Researcher: The target is ribonuclease P protein component 2, from Euryarchaeota.

Target sequence: MKNLPSSLRERKRYVAFEVLSAEKISRSELINEILASASSLLGDVGANLCNLWVLNFDGKRGVLRCAHDRVSMVRAALATINRVQGVRVGIHVLGTSGTVKKITETFMIQVDHTP

Starting nanobody, numbered sequentially along the chain: QVQLVESGGGLVQAGGSLRLSCAVSGRTSSNLAVGWFRQAPGKEREFVAGISWSGSSTYVADSAKGRFTISRDNAKNSVYLQMDSLKPEDTALYYCAAGFFYDGIIYRDEDDYAYWGQGTQVTVSS

Modeller: All structures and effects on binding discussed here are computer predictions, not laboratory measurements.

Researcher: What happens when the binder's CDR3 gets the mutation tyrosine 102 to serine?

Modeller: The design ranks better and becomes the template. Tyr102 rests against the target's Arg27 and Ile31 and forms a backbone-to-backbone hydrogen bond with its Leu55. Ser102 gives up the ring contacts, keeps that bond and adds another to the backbone of target Phe57. A small polar residue seems to suit this exposed stretch of strand.

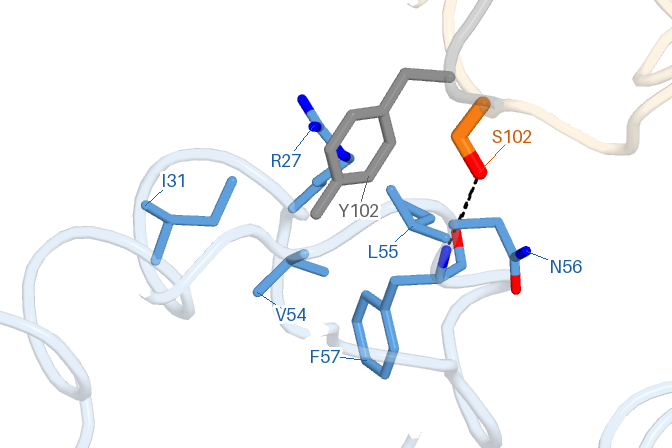
Tyrosine 102 to serine near target Arg27, Ile31, Leu55 and Phe57, with the old side chain gray, the new one orange and target residues blue. Each close-up shows one of several predicted models, with close polar atoms joined by dashes; the text follows the consensus of the predictions, so the two can differ.

Researcher: And tyrosine 113 to glycine, in the same loop?

Modeller: Predicted affinity falls sharply. Tyr113 only grazes the target's Val100, yet with glycine the binder has no reliable placement. So small a contact hardly explains that. The ring may support the shape of CDR3, which flexible glycine could loosen.

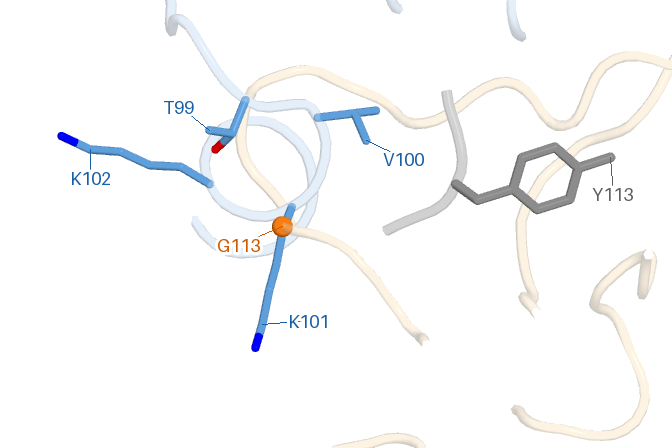
Tyrosine 113 to glycine, laid onto the earlier design's pose, near target Val100 and Lys101.

Researcher: What about its neighbour, aspartate 112 to serine?

Modeller: The calculation strongly disfavors it. The binder's Asp112 forms a salt bridge with target Arg65, hydrogen-bonds to Tyr14 and lies against Leu55 and Arg65. With serine, the complex cannot be modelled with confidence. Shorter and uncharged, serine probably cannot replace a carboxylate that serves two polar partners.

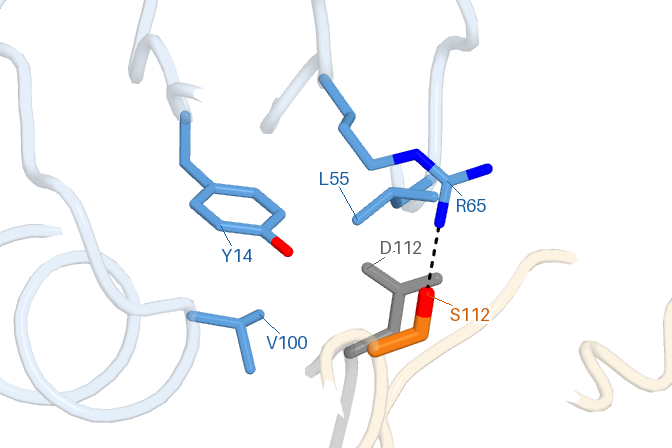
Aspartate 112 to serine, with target Tyr14, Leu55 and Arg65.

Researcher: How does serine 102 to aspartate compare with the template?

Modeller: It ranks about the same, so Ser102 stays. Aspartate preserves both hydrogen bonds to the target's Leu55 and Phe57, touches its Arg27 and Asn56, and adds a salt bridge to that arginine. Meanwhile, the binder's Asp112 loses contact with Leu55. The cost of stripping water from the charges may offset the new pairing.

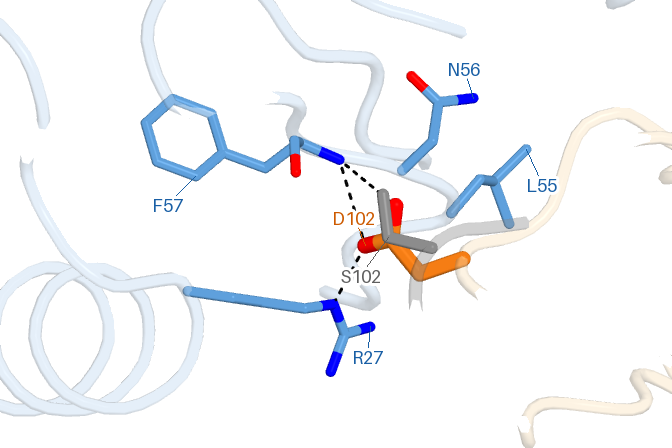
Serine 102 to aspartate, with target Arg27, Leu55, Asn56 and Phe57.

Researcher: In CDR1, what does serine 30 to phenylalanine do?

Modeller: Predicted affinity rises, and this design is the new template. Ser30 has no consistent partner, whereas Phe30 reaches Ile109 on a target helix, plausibly covering exposed hydrophobic surface. CDR3 also gains contacts: Phe100 touches target Asn56, the backbone of Phe101 hydrogen-bonds to that asparagine, and Tyr107 meets target Trp53.

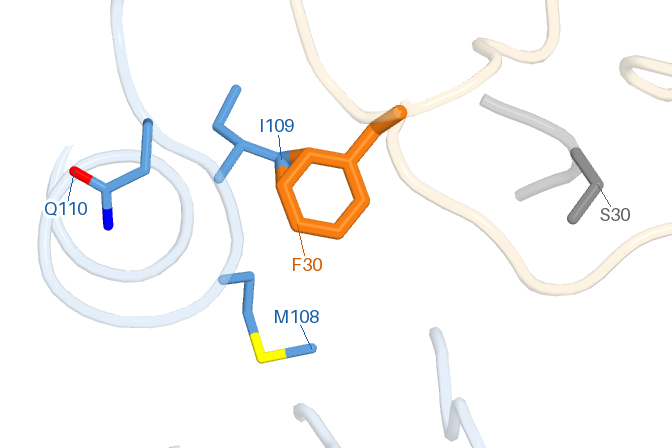
Serine 30 to phenylalanine, with the old binder laid onto the new pose, beside target Met108, Ile109 and Gln110.

Researcher: What comes of arginine 108 to tyrosine in CDR3?

Modeller: The ranking is essentially unchanged, and the mutation is not kept. Neither side chain engages the target consistently, which may be why swapping a charge for a ring matters little. The binder's adjacent Tyr107 loses its contact with target Trp53, at no evident cost.

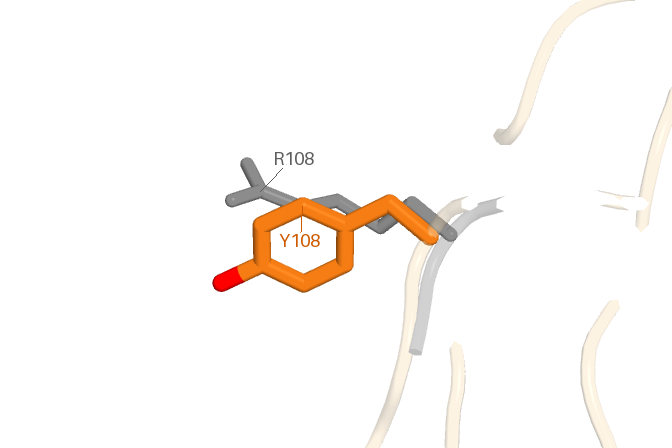
Arginine 108 to tyrosine, with no target residue close enough to be drawn.

Researcher: With Phe30 in place, what about serine 102 to tyrosine?

Modeller: That reversal ranks worse. Tyrosine touches the target's Arg27, Ile31, Leu55 and Asn56 and keeps the backbone bond to Leu55, but loses the one to Phe57. Three other template contacts disappear: the binder's Phe101 no longer bonds to Asn56, and its Ile105 and Tyr107 both let go of target Arg27. The ring appears to make its own contacts at the expense of the surrounding loop.

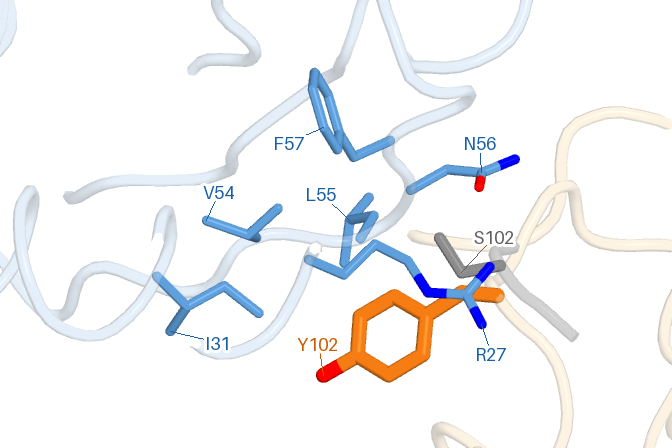
Serine 102 to tyrosine, with target Arg27, Ile31, Leu55, Asn56 and Phe57.

Researcher: One residue back, how does phenylalanine 101 to glutamine fare?

Modeller: Predicted affinity drops steeply. Phe101 hydrogen-bonds through its backbone to target Asn56, while Gln101 only brushes Leu55 and Asn56. The binder's Ile105 and Tyr107 lose target Arg27, and Tyr107 also loses target Trp53. Glutamine has the same backbone atoms, so I infer that the phenyl ring helps hold this part of CDR3 in position.

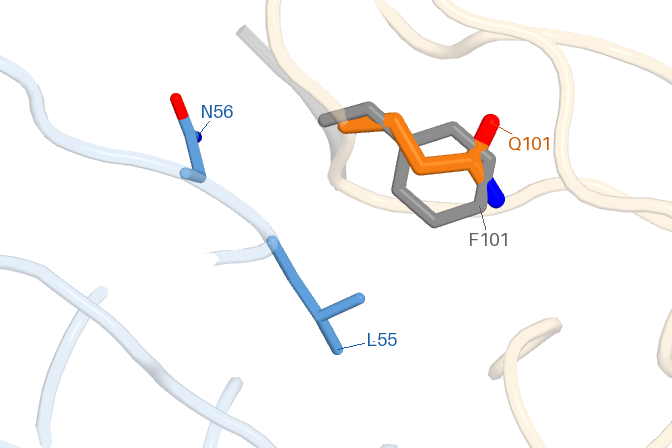
Phenylalanine 101 to glutamine, with target Leu55 and Asn56.

Researcher: And aspartate 112 to alanine?

Modeller: It ranks far worse. Alanine forfeits the bonds to target Tyr14 and Arg65 and only skims Leu55 and Val100. The binder's Phe101 and Ser102 lose their backbone bonds to Asn56 and Leu55, and its Asp109 loses a salt bridge to target Lys12. Ser102 finds Asn56 and Asp109 touches Arg65, apparently without compensating. Together with the serine result, this suggests that Asp112 anchors the loop.

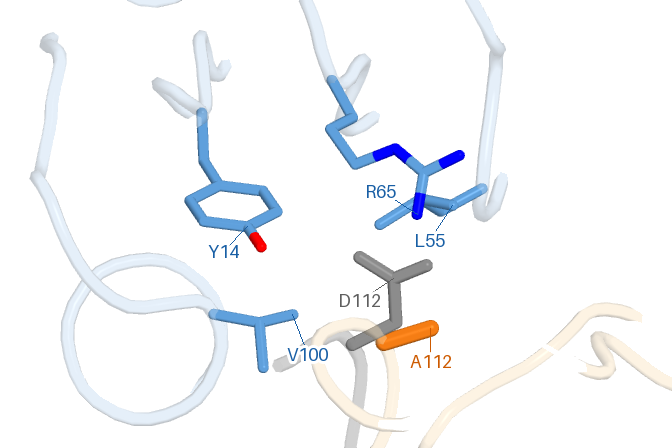
Aspartate 112 to alanine, with target Tyr14, Leu55, Arg65 and Val100.

Researcher: What is the outcome for serine 102 to leucine?

Modeller: It is heavily disfavored by the calculation. Leucine contacts the target's Arg27 and Asn56 and retains the backbone bond to Leu55, but the Phe57 bond goes. The binder's Phe101, Ile105 and Tyr107 lose the same contacts as with Tyr102. Serine and aspartate, both short and polar, keep the Phe57 bond, whereas the two bulkier residues lose it and rank lower. Size alone is unlikely to be the explanation, since leucine is smaller than tyrosine and fares worse.

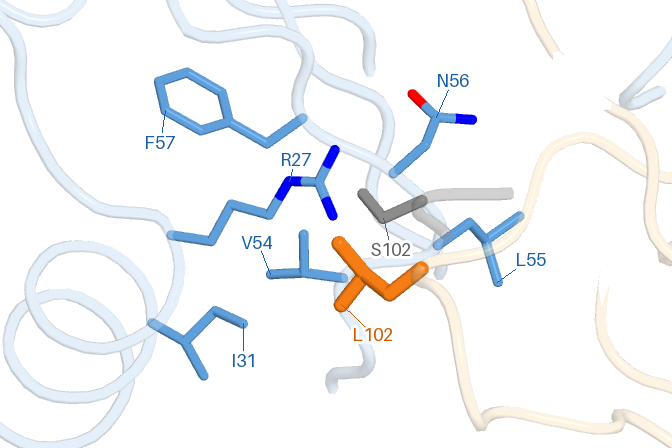
Serine 102 to leucine, with target Arg27, Leu55, Asn56 and Phe57.

Researcher: Back in CDR1, what about phenylalanine 30 to leucine?

Modeller: Predicted affinity holds level, and the template keeps Phe30. Leucine sits against target Ile109 as phenylalanine does, and the binder's own Arg27 now touches that isoleucine too. The site seems to need a sizeable hydrophobic group, aromatic or not.

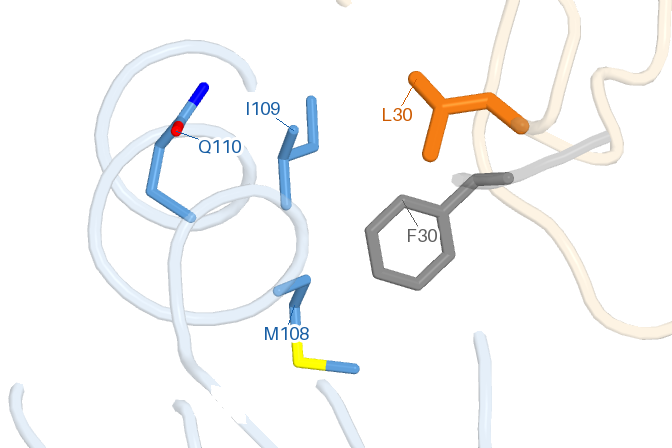
Phenylalanine 30 to leucine, with target Met108, Ile109 and Gln110.

Researcher: How does tyrosine 107 to serine in CDR3 turn out?

Modeller: The calculation favors it, so it joins the template. Tyr107 lies against the target's Trp53 and Leu55 and hydrogen-bonds to its Arg27 and the backbone of Val54. Ser107 keeps only the Trp53 contact. However, the binder's Phe101 now reaches Leu55, though it loses its bond to Asn56, and Ile105 reaches target Trp53. Framework Glu44 also recovers a salt bridge with target Arg9. Removing the ring may let neighbouring hydrophobic residues settle onto the target's sheet.

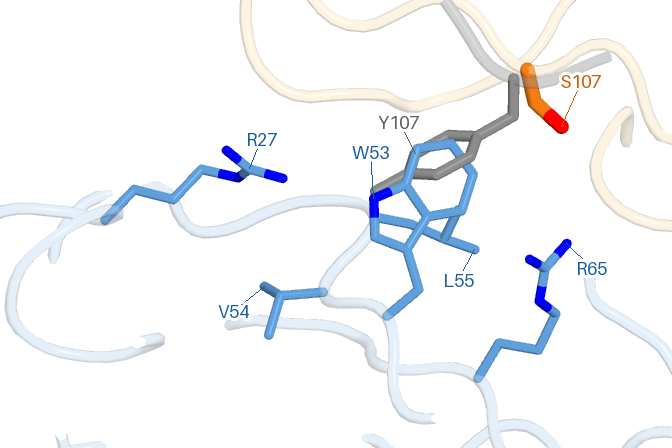
Tyrosine 107 to serine, with target Arg27, Trp53, Val54 and Leu55.

Researcher: Nearby, what does isoleucine 105 to valine do?

Modeller: The design ranks on a par with the template and is not carried forward. Ile105 nestles against the target's Arg27 and Trp53, while the shorter valine makes only glancing contact with these and Leu55. In CDR1, Thr28 picks up target Ile109. Close packing at 105 appears to be dispensable.

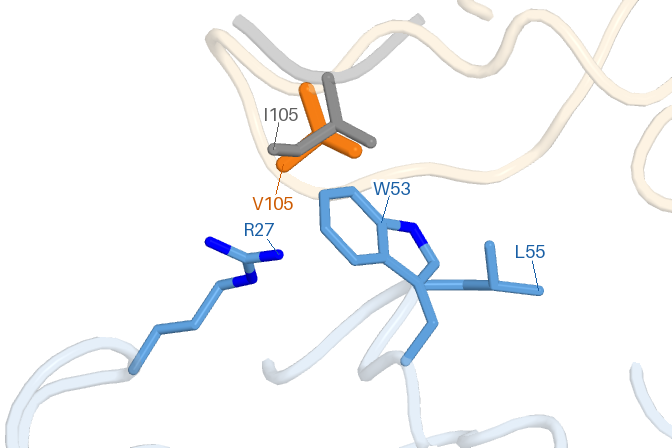
Isoleucine 105 to valine, with target Arg27, Trp53 and Leu55.

Researcher: And isoleucine 105 to glutamate?

Modeller: The calculation has no real preference, so Ile105 remains. Glutamate still leans on target Arg27, adds a salt bridge to it and hydrogen-bonds to target Trp53, which the binder's Phe101 and Asp112 now touch too. Against that, the binder's Glu44 and Asp109 lose salt bridges to target Arg9 and Arg65, respectively, and Asp112 leaves Leu55. Gains and losses may cancel.

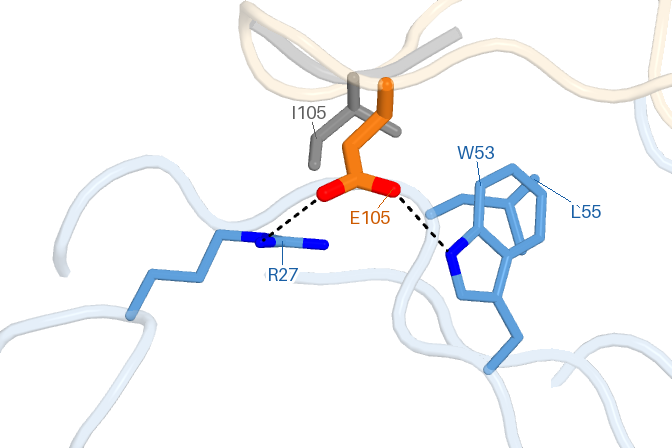
Isoleucine 105 to glutamate, with target Arg27, Trp53 and Leu55.

Researcher: What does arginine 108 to tyrosine do alongside Ser107?

Modeller: Again the ranking hardly moves, and Arg108 stays. Neither residue has a lasting contact with the target, although the binder's Phe101 gains one with target Trp53. The swap is neutral in both backgrounds, consistent with a position outside the interface.

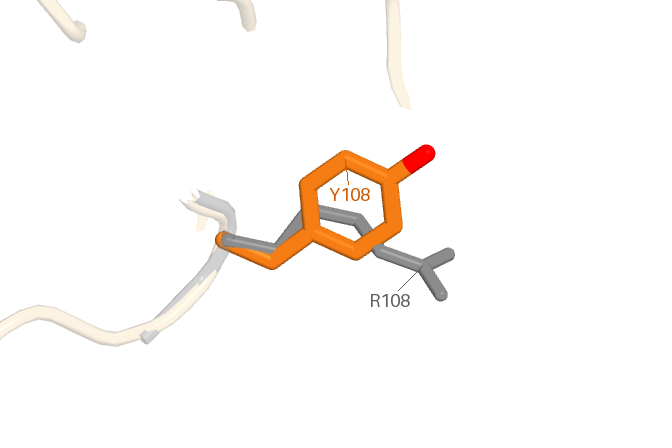
Arginine 108 to tyrosine in the Ser107 template, with no target residue near enough to show.

Researcher: In the binder's CDR2, what about tryptophan 53 to serine?

Modeller: Predicted affinity is about the same, and the template is unchanged. Neither the tryptophan nor the serine holds a contact with the target, so this large ring seems to contribute little. The binder's Phe100 gains a contact with target Ile109, without evident benefit.

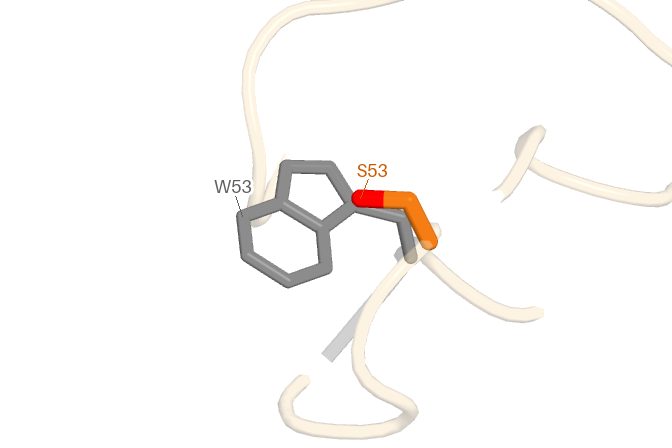
Binder tryptophan 53 to serine, with no target residue within drawing range.

Researcher: And asparagine 31 to arginine in CDR1?

Modeller: It ranks level with the template and is not adopted. Although it is next to the binder's Phe30, neither asparagine nor arginine finds a stable partner on the target, so the added charge presumably has nothing to pair with.

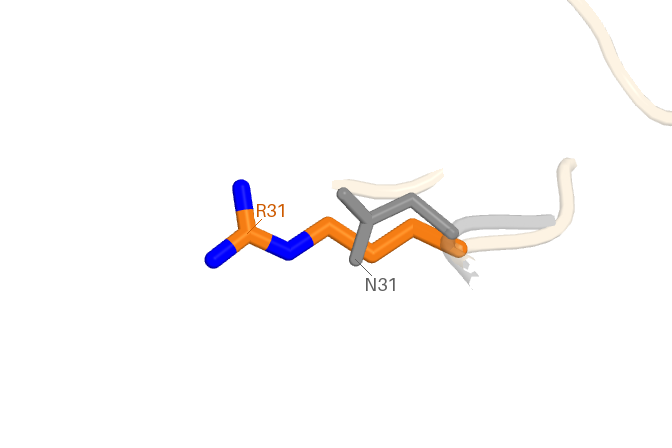
Asparagine 31 to arginine, with no target residue close enough to appear.

Researcher: Which design is best overall?

Modeller: The one combining tyrosine 102 to serine, serine 30 to phenylalanine and tyrosine 107 to serine. It ranks far better than the starting nanobody, and its interface is predicted with confidence.

Final sequence: QVQLVESGGGLVQAGGSLRLSCAVSGRTSFNLAVGWFRQAPGKEREFVAGISWSGSSTYVADSAKGRFTISRDNAKNSVYLQMDSLKPEDTALYYCAAGFFSDGIISRDEDDYAYWGQGTQVTVSS

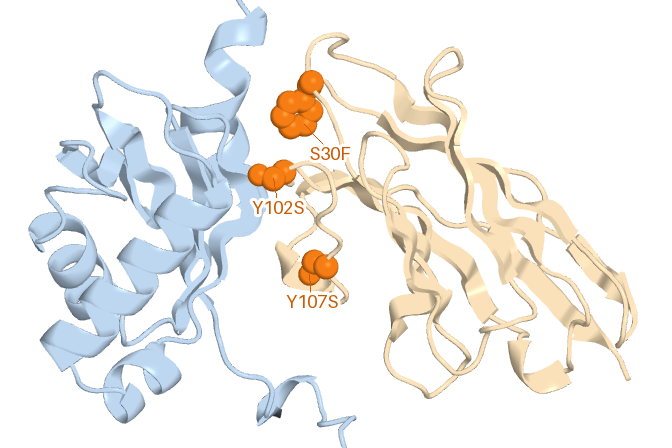
The whole final complex, with the target pale blue, the binder pale orange and side chains that differ from the start as orange spheres.

Researcher: What does this target want from a binder?

Modeller: The predictions favor an interface carried mainly by CDR3, with acidic residues facing the target's basic patch. The binder's Asp112 pairs with Arg65 and Tyr14, Asp109 with Lys12 and Arg65, Asp111 with Lys12, and Glu44 and Glu110 with Arg9. Of these, only Asp112 is probed by mutation.

Along the target's sheet, they favor phenylalanine at binder position 101, a short polar residue at 102 that bonds to the backbone of Leu55 and Phe57, and serine over tyrosine at 107. Position 30 does well with phenylalanine or leucine against target Ile109. The binder's Phe100, Ala114 and Tyr115, all left unvaried, also meet the target's helix between Lys101 and Met108.

The predictions argue against removing the carboxylate at 112, replacing the rings of Phe101 or Tyr113, or putting bulky hydrophobic residues at 102. Extra salt bridges to target Arg27 bring no predicted gain, and binder positions 31, 53, 105 and 108 tolerate the mutations tried without improving.